# Reshaping an antibody interface on YqfC: a case study

The target is the sporulation protein YqfC from Clostridiales bacterium, and the binder is an antibody Fv made of a VH and a VL domain.

Target sequence: MNKKNDLKKDISDAFEIPKEIVLDMPFISLRGNNEAVVENYKGIIEYSSEKIRINTTIGILKFTGSKLAIKCIDLNNIIIIGCISQMEFL

Starting design, the first baseline: VH: QVHLVQSGAEVKKPGASVKVSCKASGYTSPLYGIHWVRQAPGQRLEWMGWIIPDIGQTRYSQKFQDRVTITRDTSASTAYMELSSLRSEDTAVYYCALQDMFSPIRLIAIWGQGTMVTVSS VL: DIVMTQSPDSLAVSLGERATINCKSSQNLLKRVNGKNYLAWYQQKPGQPPKLLFYWASNRASGVPDRFSGSGSGTDFTLTISSLQAEDVAVYYCHQLLSYPHTFGGGTKVEIK

A model of the two together, with the target as the first chain:
């Protein structure tokens, strides 16, 4: 049990990343296979009912499916709805 | 090349409505936003709202929310801004501006020529 | 609403001299997740629509001459014309795109002395 306190401290130190570090990464949330929220996207490459391709700092994010649509979009966020069968980074 | 062409100048009486059109032509992207920005004589530019015509999404400045309606006709590649209950302070040049949502930067760089709306008795 | 305050309201500068335009926002325009300042600069000449000069505070738009530079971060931003030319006579606006409603500064009129 003596190492449990050391591990707890080590985990805490690893999670205390300085907040001023900019990672510039996309944040992707899925609600089942019907909705995806992409935060910090870098533009749209392709938009159709079968494929939506989104530019990100870590690659092209591709959604494949049917009845795909954009529910909402602004400079920072995009919400995709429909029947999502595949999500991949290219 | 993308161009925005707006409808012509209008003279209105207080209490009337005005509807300004903005036709987008050219093929740079199938998904874009149309912003509406006005400028009263000698005053700063003032953002009114925007629409993404392909999906019908709108956002309004709270200042105008009760009097402005932004719509589209996707078959004509045209957005509309209607301002109701006009007052003399609504005298301004009304601009539409295009934001290309496919651009990596999503700039607002393409502007219509402006539409002068004069509200006078 | 984010208030954008420009100074000076007007500026007279001799040809070839430096013109400096300041813009202050009432809120921090730096978005931490991507490190971008959501500020643009526009040039507007009489009877014309605005022309984009800079996006993300310091990134030059296409076709903008090298004598223009944008700088600053957070709440304080500067547009500089290092050597004023006759064609630079215009009103200059800063514009924030961080939050709705998107707001503009009051403008700075640049004239030749």
């Amino acid at each position: 049990m003596n190492k449990k306190n050391d591990l707890k401290k080590d985990i805490s130190d690893a999670f205390e990343i300085p907040k001023e570090i900019v990672l510039d990464m996309p944040f992707i949330s899925l609600r089942g296979n019907n909705e995806a929220v992409v935060e910090n996207y870098k533009g749209i490459i392709e938009y159709s009912s079968e494929k939506i391709r989104i530019n990100t700092t870590i690659g092209i994010l591709k959604f494949t499916g049917s009845k795909l649509a954009i529910k909402c979009i602004d400079l920072n966020n995009i919400i995709i709805i429909g029947c999502i069968s595949q999500m991949e980074f290219l | 090349q993308v161009h925005l062409v707006q409808s012509g100048a209008e003279v209105k009486k207080p209490g009337a409505s005005v509807k300004v059109s903005c036709k987008a032509s050219g093929y740079t992207s199938p998904l874009y936003g149309i912003h509406w920005v006005r400028q009263a004589p000698g005053q700063r530019l003032e953002w009114m709202g925007w629409i993404i015509p392909d999906i019908g999404q709108t956002r309004y400045s709270q200042k105008f929310q009760d009097r402005v309606t932004i719509t589209r006709d996707t078959s004509a590649s045209t957005a509309y801004m209607e301002l109701s209950s006009l007052r003399s302070e609504d005298t301004a040049v009304y601009y539409c501006a295009l934001q290309d949502m496919f651009s990596p930067i999503r700039l607002i760089a393409i502007w219509g020529q402006g539409t002068m709306v004069t509200v006078s008795s | 609403d984010i208030v954008m305050t420009q100074s000076p309201d007007s500026l007279a500068v001799s040809l070839g001299e430096r013109a400096t335009i300041n813009c202050k926002s009432s809120q921090n325009l730096l978005k931490r997740v991507n490190g971008k300042n959501y500020l643009a600069w526009y040039q507007q000449k009489p009877g014309q629509p605005p022309k984009l000069l800079f996006y993300w505070a310091s990134n030059r738009a296409s076709g903008v001459p090298d004598r223009f530079s944008g700088s600053g971060s957070g709440t304080d931003f500067t547009l500089t014309i290092s050597s004023l030319q006759a064609e630079d006579v215009a009103v200059y606006y800063c514009h924030q795109l961080l939050s709705y409603p998107h707001t503009f500064g009051g403008g700075t009129k640049v004239e030749i002395k």

The structures are computed, and so are the changes in binding, which reflect how a structure prediction model rates each mutant's interface; nothing here is measured. Residue numbers run sequentially along each chain.

## VL Val33→Leu

The mutant carrying VL Val33→Leu is expected to bind about as well as the baseline, which stays unchanged. Val33 sits in CDR-L1, where its backbone hydrogen-bonds to the backbone of the target's Asp24 and its side chain packs against target Phe27 and Asn40. Leu33 keeps only the packing on Asn40. Elsewhere, VL Arg32 forms a salt bridge with target Glu20, and this new pairing of opposite charges may offset what is lost.

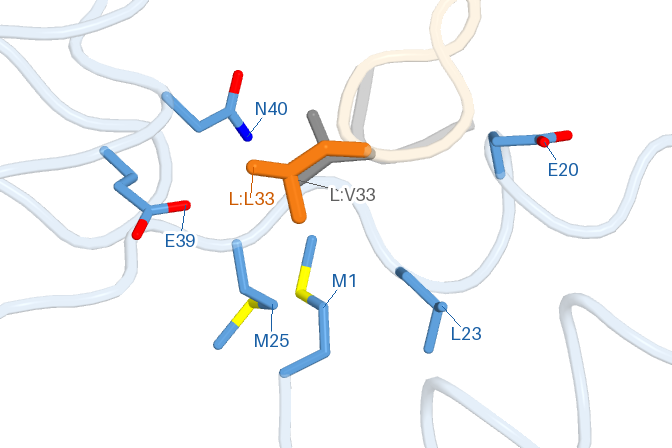
VL Val33→Leu, with the old side chain in gray, the new one in orange and target residues, including Glu20 and Asn40, in blue. Only one of the repeated predictions is pictured each time, with dashes for its possible hydrogen bonds; only those that persist from model to model count as bonds in the text.

## VL Val33→Ile

With VL Val33→Ile, affinity is expected to remain level with the baseline, so valine is retained. Ile33 reproduces every contact of Val33: the backbone hydrogen bond with target Asp24 and the packing on Phe27 and Asn40. The two side chains are both hydrophobic and differ by a single carbon, which probably explains why the interface hardly notices the exchange.

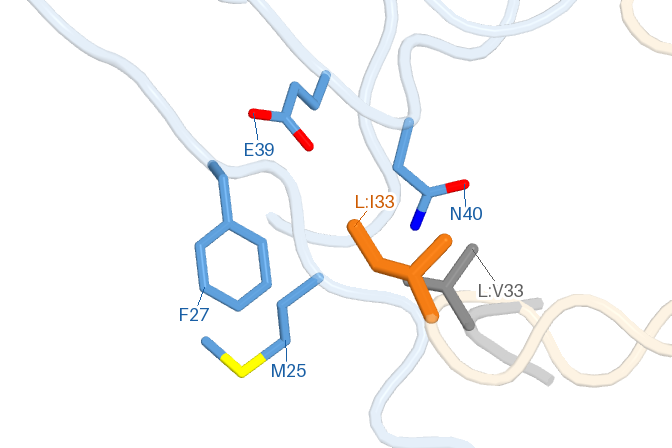
VL Val33→Ile beside target residues Phe27 and Asn40.

## VL Val33→Tyr

Placing tyrosine at the same position, VL Val33→Tyr, is expected to reduce affinity, and the baseline keeps its valine. The backbone hydrogen bond to target Asp24 survives, but the packing on Phe27 and Asn40 disappears. A likely reason is size: the bulky ring does not settle into the space that valine and isoleucine both fill. The backbone contact alone does not appear to be enough.

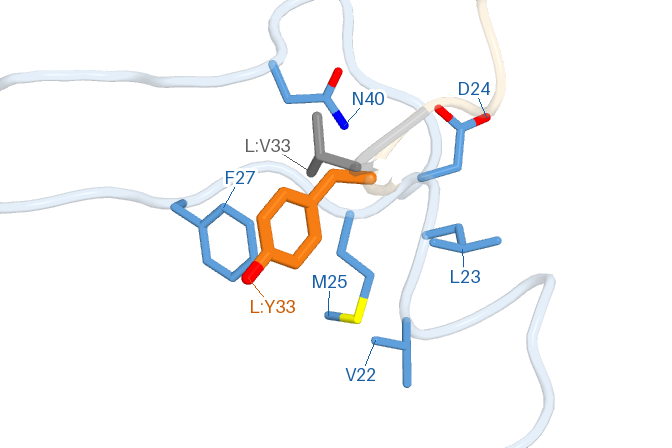
VL Val33→Tyr near target residues Asp24, Phe27 and Asn40.

## VH Pro104→Arg with VL Tyr100→Phe

This mutant joins VH Pro104→Arg, in CDR-H3, to VL Tyr100→Phe, in CDR-L3. It is expected to be a weaker binder than the baseline, and neither edit is carried forward. Pro104 lies at the edge of the interface, just reaching target Lys42; Arg104 comes near both Lys42 and Asn55 but makes only slight contact. At VL position 100, tyrosine and phenylalanine alike make only marginal contact with target Asp74.

The modelled pose also shifts. VH Arg106 gains a hydrogen bond to the backbone of Lys42 but loses its packing on Tyr41 and its hydrogen bond to the backbone of Leu75. VL Lys31 gains a hydrogen bond to Asn76, while VH Ile52 no longer packs on Ile73. Bringing a positive arginine close to a positive lysine may contribute to the drop, though the paired edits cannot be separated here.

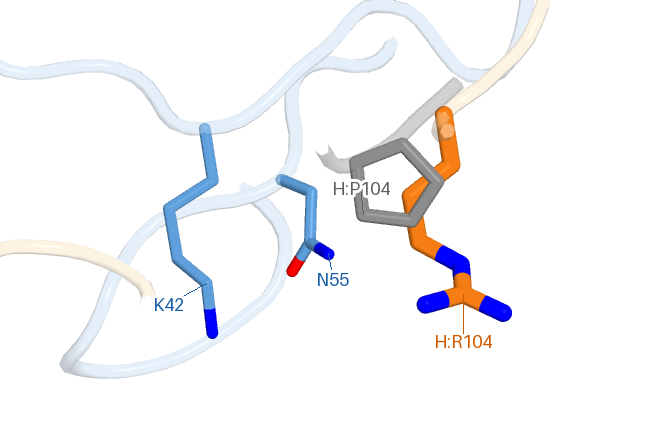
VH Pro104→Arg near target residues Lys42 and Asn55.

## VL Lys31→Arg with VL Lys36→Glu

Two edits in CDR-L1, VL Lys31→Arg and VL Lys36→Glu, are made together. The mutant is expected to enhance affinity, and both edits enter the baseline. Lys31 packs on target Asn76. Arg31 instead hydrogen-bonds to Asn76 and to the backbone of Tyr41 and Leu75, and it packs on Leu75 as well. Position 36 has no steady target contact before or after the change.

As the pose shifts, VL Val33 begins to pack on target Lys42. In exchange, VH Ile52 loses its packing on Ile73, VH Arg106 its hydrogen bond to the backbone of Leu75, and VL Tyr38 its hydrogen bond to Asn76. Arginine can form more hydrogen bonds than lysine, which may be why it serves this loop well. The contacts point towards Arg31, but no mutant tests either edit alone, so the credit remains shared.

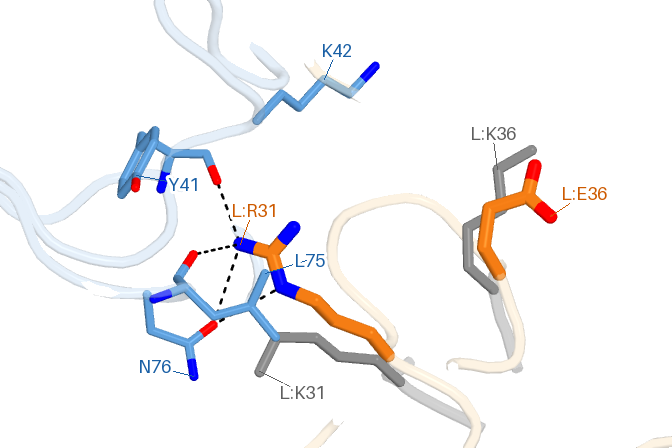
VL Lys31→Arg and VL Lys36→Glu, with target residues Tyr41, Lys42, Leu75 and Asn76.

## VH Ile55→Thr with VH Phe102→Leu

Here VH Ile55→Thr, in CDR-H2, is combined with VH Phe102→Leu, in CDR-H3. The pair is expected to reduce affinity, and the baseline keeps isoleucine and phenylalanine. Thr55 still packs on target Ile70, as Ile55 does. Phe102 lies across a stretch of target strand, packing on Ile44, Ile45, Glu46 and Tyr47; Leu102 retains only Ile44 and Glu46. A new hydrogen bond from VH Asp54 to Tyr47 does not make up the difference.

The loss of a broad aromatic surface is a plausible cause, but the more polar Thr55 may also play a part.

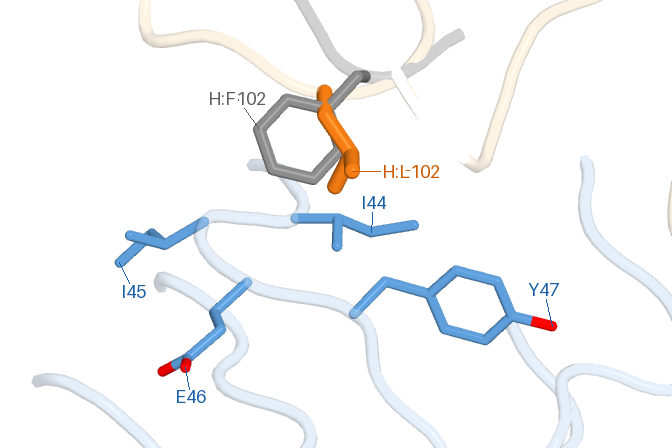
VH Phe102→Leu against target residues Ile44, Ile45, Glu46 and Tyr47.

## VH Ile52→Val with VH Arg59→Met

Both edits, VH Ile52→Val and VH Arg59→Met, fall in CDR-H2. Together they are expected to leave affinity essentially unchanged, and the baseline stands. Ile52 only grazes target Ile73, and so does Val52. Arg59 has a marginal contact with target Asp74, which Met59 gives up. With so little contact at stake, a flat result is unsurprising.

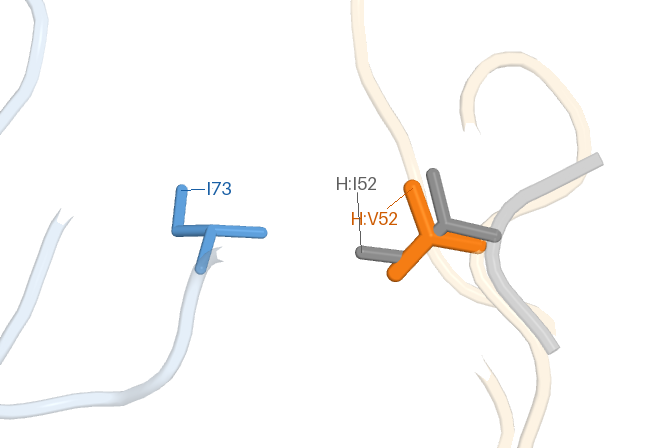
VH Ile52→Val beside target residue Ile73.

## VH Leu31→Tyr with VH Arg106→Gly

The edits are VH Leu31→Tyr, in CDR-H1, and VH Arg106→Gly, in CDR-H3. This mutant is expected to be a far weaker binder, and the baseline is kept. In that baseline, Leu31 packs on target Tyr47, while Arg106 packs on and hydrogen-bonds to target Tyr41. For the mutant, the model does not settle on a trustworthy arrangement, so its new contacts cannot be read.

Glycine removes the whole arginine side chain, and tyrosine puts a larger, more polar group where leucine sits. Either change, or both, could be responsible.

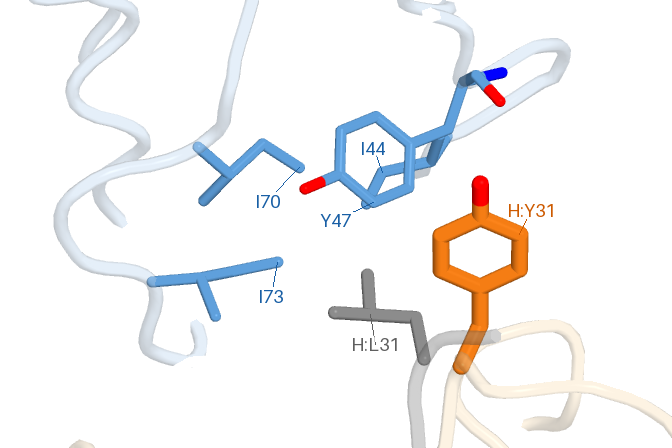
VH Leu31→Tyr placed near target residues Ile44, Tyr47, Ile70 and Ile73.

## VH Arg106→Pro

VH Arg106→Pro, tested alone, is expected to match the baseline, which keeps its arginine. Pro106 gives up the packing on and hydrogen bond to target Tyr41, and packs on Leu75 instead. The pose shifts around it: VH Asp54 hydrogen-bonds to Tyr47, VH Met101 packs on Asp74, and the backbone of VH Phe102 bonds to that of Ile44. Phe102 loses its packing on Ile45 and Glu46, and VL Arg31 its hydrogen bond to the backbone of Tyr41.

Gains and losses seem to balance. Arginine's charge is therefore not strictly required here, which makes the glycine mutant's collapse harder to blame on the missing charge alone.

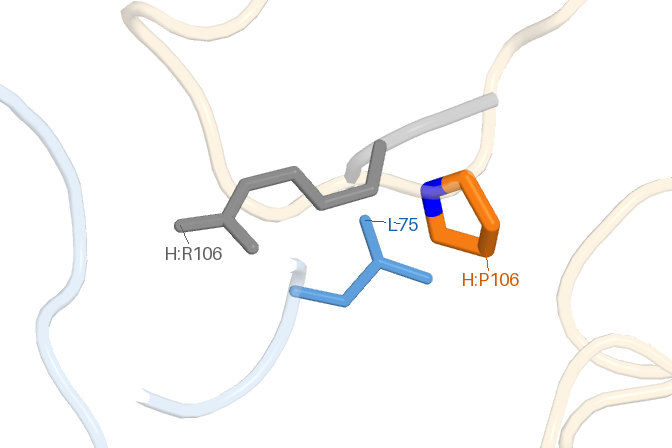
VH Arg106→Pro beside target residue Leu75.

## VH Gln57→Asp

VH Gln57→Asp, in CDR-H2, is expected to be a weaker binder, and glutamine stays in the baseline. Gln57 packs on target Cys72 and its side chain hydrogen-bonds to the backbone of Ile73. Asp57 has only fleeting contact with either residue. VL Arg31 also loses its hydrogen bonds to the backbone of Tyr41 and Leu75 and its packing on Leu75, though it now packs on Asn76. VH Arg106 gains packing on Lys42 and a hydrogen bond to the backbone of Leu75.

Aspartate is both shorter than glutamine and negatively charged, and either property could weaken this contact.

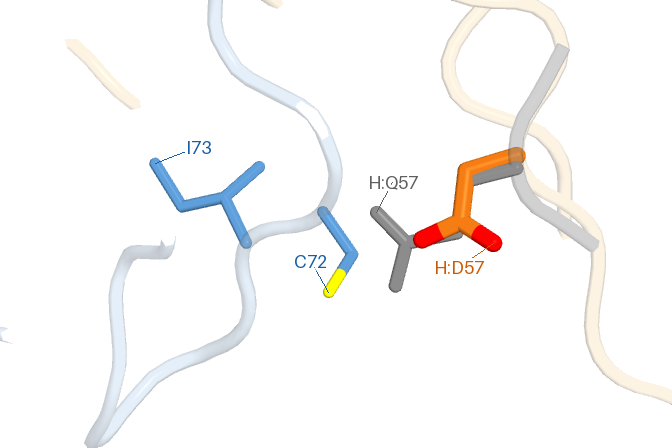
VH Gln57→Asp near target residues Cys72 and Ile73.

## VH Gln57→Asn

VH Gln57→Asn keeps the amide but shortens the side chain, and it too is expected to reduce affinity. The baseline does not change. Asn57 still packs on target Cys72 but loses the hydrogen bond to the backbone of Ile73. Since no charge is introduced, reach is the likelier issue: asparagine is one carbon shorter than glutamine.

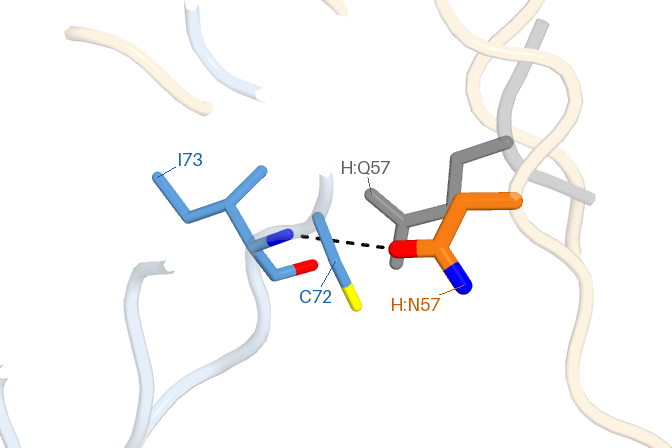
VH Gln57→Asn near target residues Cys72 and Ile73.

## VL Tyr100→Asn

VL Tyr100→Asn, in CDR-L3, is expected to weaken binding severely, so the baseline retains tyrosine. Tyr100 touches target Asp74 only lightly, and Asn100 has no steady contact at all. Around it the pose shifts: VH Phe102 loses its packing on Glu46, VH Arg106 its hydrogen bond to Tyr41, and VL Arg31 its hydrogen bond to the backbone of Tyr41. VH Asp54 gains a hydrogen bond to Tyr47, and Arg106 now packs on Lys42 and hydrogen-bonds to its backbone.

These exchanges do not explain so large a drop. Losing the aromatic ring may matter in ways the target contacts do not show.

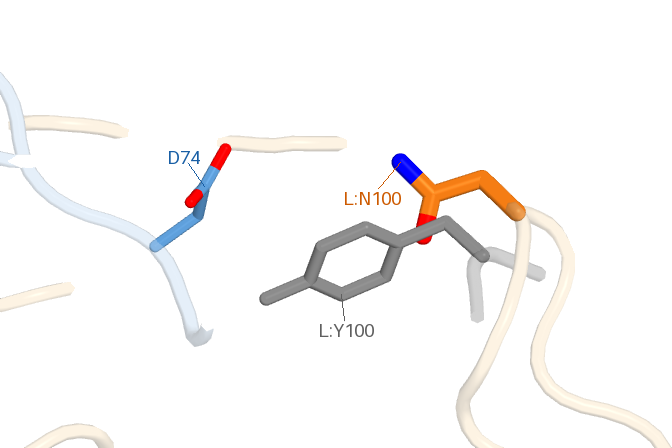
VL Tyr100→Asn near target residue Asp74.

## VH Pro104→Glu

VH Pro104→Glu, in CDR-H3, is expected to enhance affinity, and the edit joins the baseline. Pro104 has no steady target contact in the preceding baseline. Glu104 packs on target Lys42 and hydrogen-bonds to Asn55. Nearby, VH Arg106 gains packing on Leu75, while VL Arg31 packs on Lys42 and hydrogen-bonds to its backbone.

The edit stands alone, so the gain belongs to it. A negative side chain beside a positive lysine offers a natural explanation.

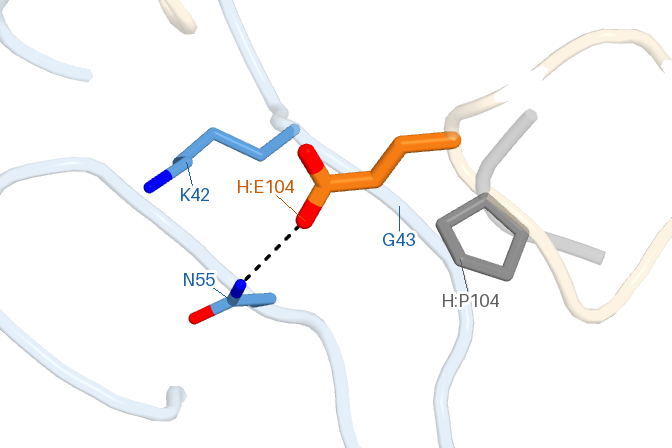
VH Pro104→Glu with target residues Lys42, Gly43 and Asn55.

## VH Leu31→Trp with VH Ile55→Asn

VH Leu31→Trp and VH Ile55→Asn together are expected to give a weaker binder, and the baseline is unchanged. Trp31 keeps the packing on target Tyr47 and adds Ile70. Asn55 exchanges its packing on Ile70 for a hydrogen bond to that residue's backbone. VH Met101 loses Ile73, and VH Phe102 loses Ile45 and Glu46, despite a new backbone bond between Phe102 and Ile44 and a hydrogen bond from VH Arg106 to the backbone of Asp74.

Swapping a hydrophobic side chain for a polar one at position 55 may hurt, but tryptophan's bulk could equally have disturbed the neighbors.

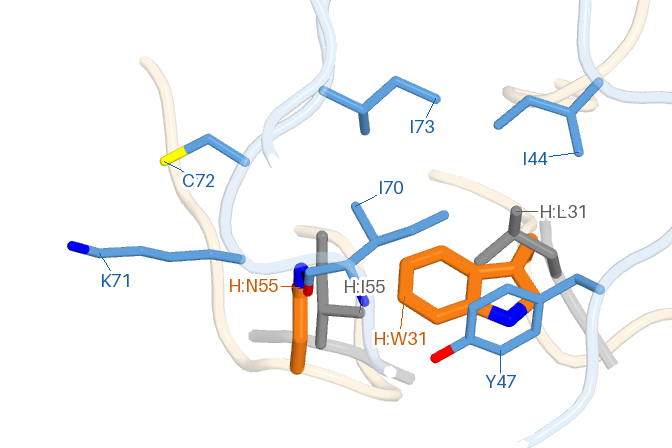
VH Leu31→Trp and VH Ile55→Asn among target residues Tyr47, Ile70 and Ile73.

## VH Leu31→Val

VH Leu31→Val, made alone, is expected to reduce affinity, leaving leucine in the baseline. Val31 still packs on target Tyr47, so the listed contacts do not distinguish the two. Valine is smaller, and may simply cover less of the tyrosine.

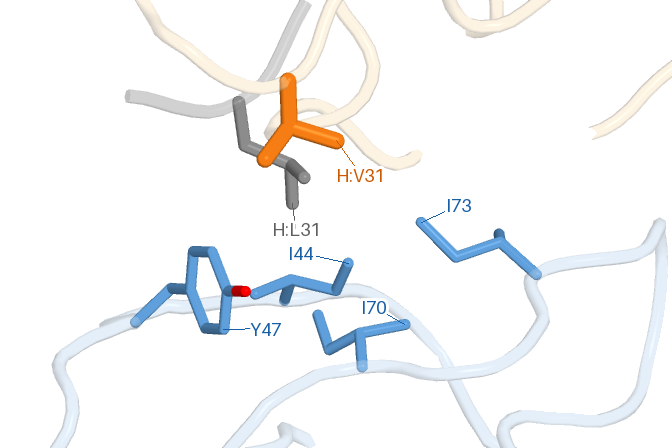
VH Leu31→Val against target residues Ile44, Tyr47, Ile70 and Ile73.

## VH Met101→Leu

VH Met101→Leu, in CDR-H3, is expected to bind about as well as the baseline, which keeps methionine. Met101 packs on target Ile73; Leu101 leaves it and lightly touches Ile44. Both side chains are hydrophobic and similar in size, which may be why the model tolerates the exchange.

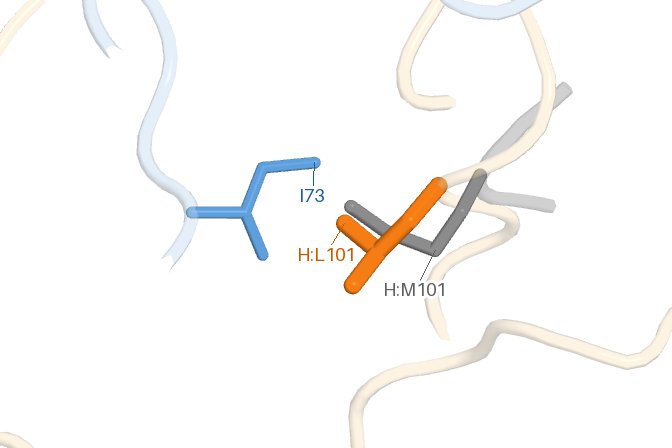
VH Met101→Leu near target residue Ile73.

## The best design

The best design carries VL Lys31→Arg, VL Lys36→Glu and VH Pro104→Glu, and is expected to be a far stronger binder than the starting design.

Final design: VH: QVHLVQSGAEVKKPGASVKVSCKASGYTSPLYGIHWVRQAPGQRLEWMGWIIPDIGQTRYSQKFQDRVTITRDTSASTAYMELSSLRSEDTAVYYCALQDMFSEIRLIAIWGQGTMVTVSS VL: DIVMTQSPDSLAVSLGERATINCKSSQNLLRRVNGENYLAWYQQKPGQPPKLLFYWASNRASGVPDRFSGSGSGTDFTLTISSLQAEDVAVYYCHQLLSYPHTFGGGTKVEIK

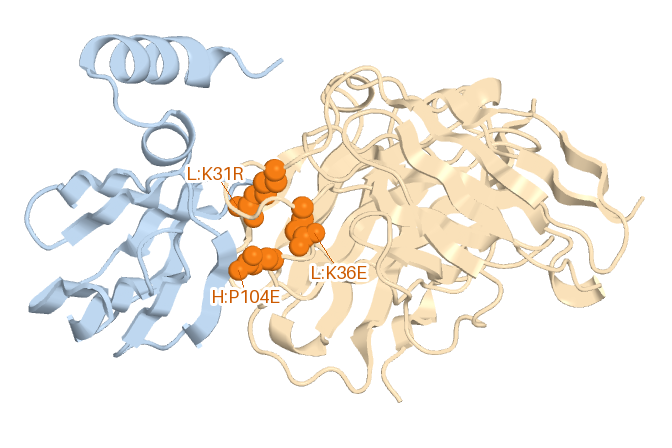
The whole complex, with the target in pale blue, the binder in pale orange and the side chains that differ from the start as orange spheres.

## What this target wants from a binder

The predictions favor a binder that covers the target's exposed strands with hydrophobic side chains and meets the neighboring loops with well-placed polar ones. On VH, leucine at position 31 suits Tyr47: valine alone is predicted to be weaker, and tyrosine and tryptophan fare poorly in paired edits. Phenylalanine at 102 spans Ile44 to Tyr47, and isoleucine at 55 packs on Ile70, though the evidence for both comes only from combined edits. Position 57 calls for glutamine, long enough to reach the backbone of Ile73; both shorter replacements are predicted to lose affinity.

Near Lys42 and Asn55, the predictions favor a negative side chain at VH 104, while the arginine mutant, itself a paired edit, gives reason to avoid positive charge there. On VL, arginine at 31 makes good use of the backbone around Tyr41, Lys42 and Leu75, although its benefit is not separated from that of Glu36. Position 33 wants a compact hydrophobic residue, not tyrosine. Tyr100 is best left alone: asparagine is predicted to be very costly, for reasons the contacts do not reveal.

Other positions are more forgiving. VH 101 accepts leucine, and VH 106 accepts proline, while glycine there remains suspect because it was tried only alongside another edit. The broader lesson is to match charge and reach to the target's surface, and to treat a residue with few contacts as untested, not as unimportant.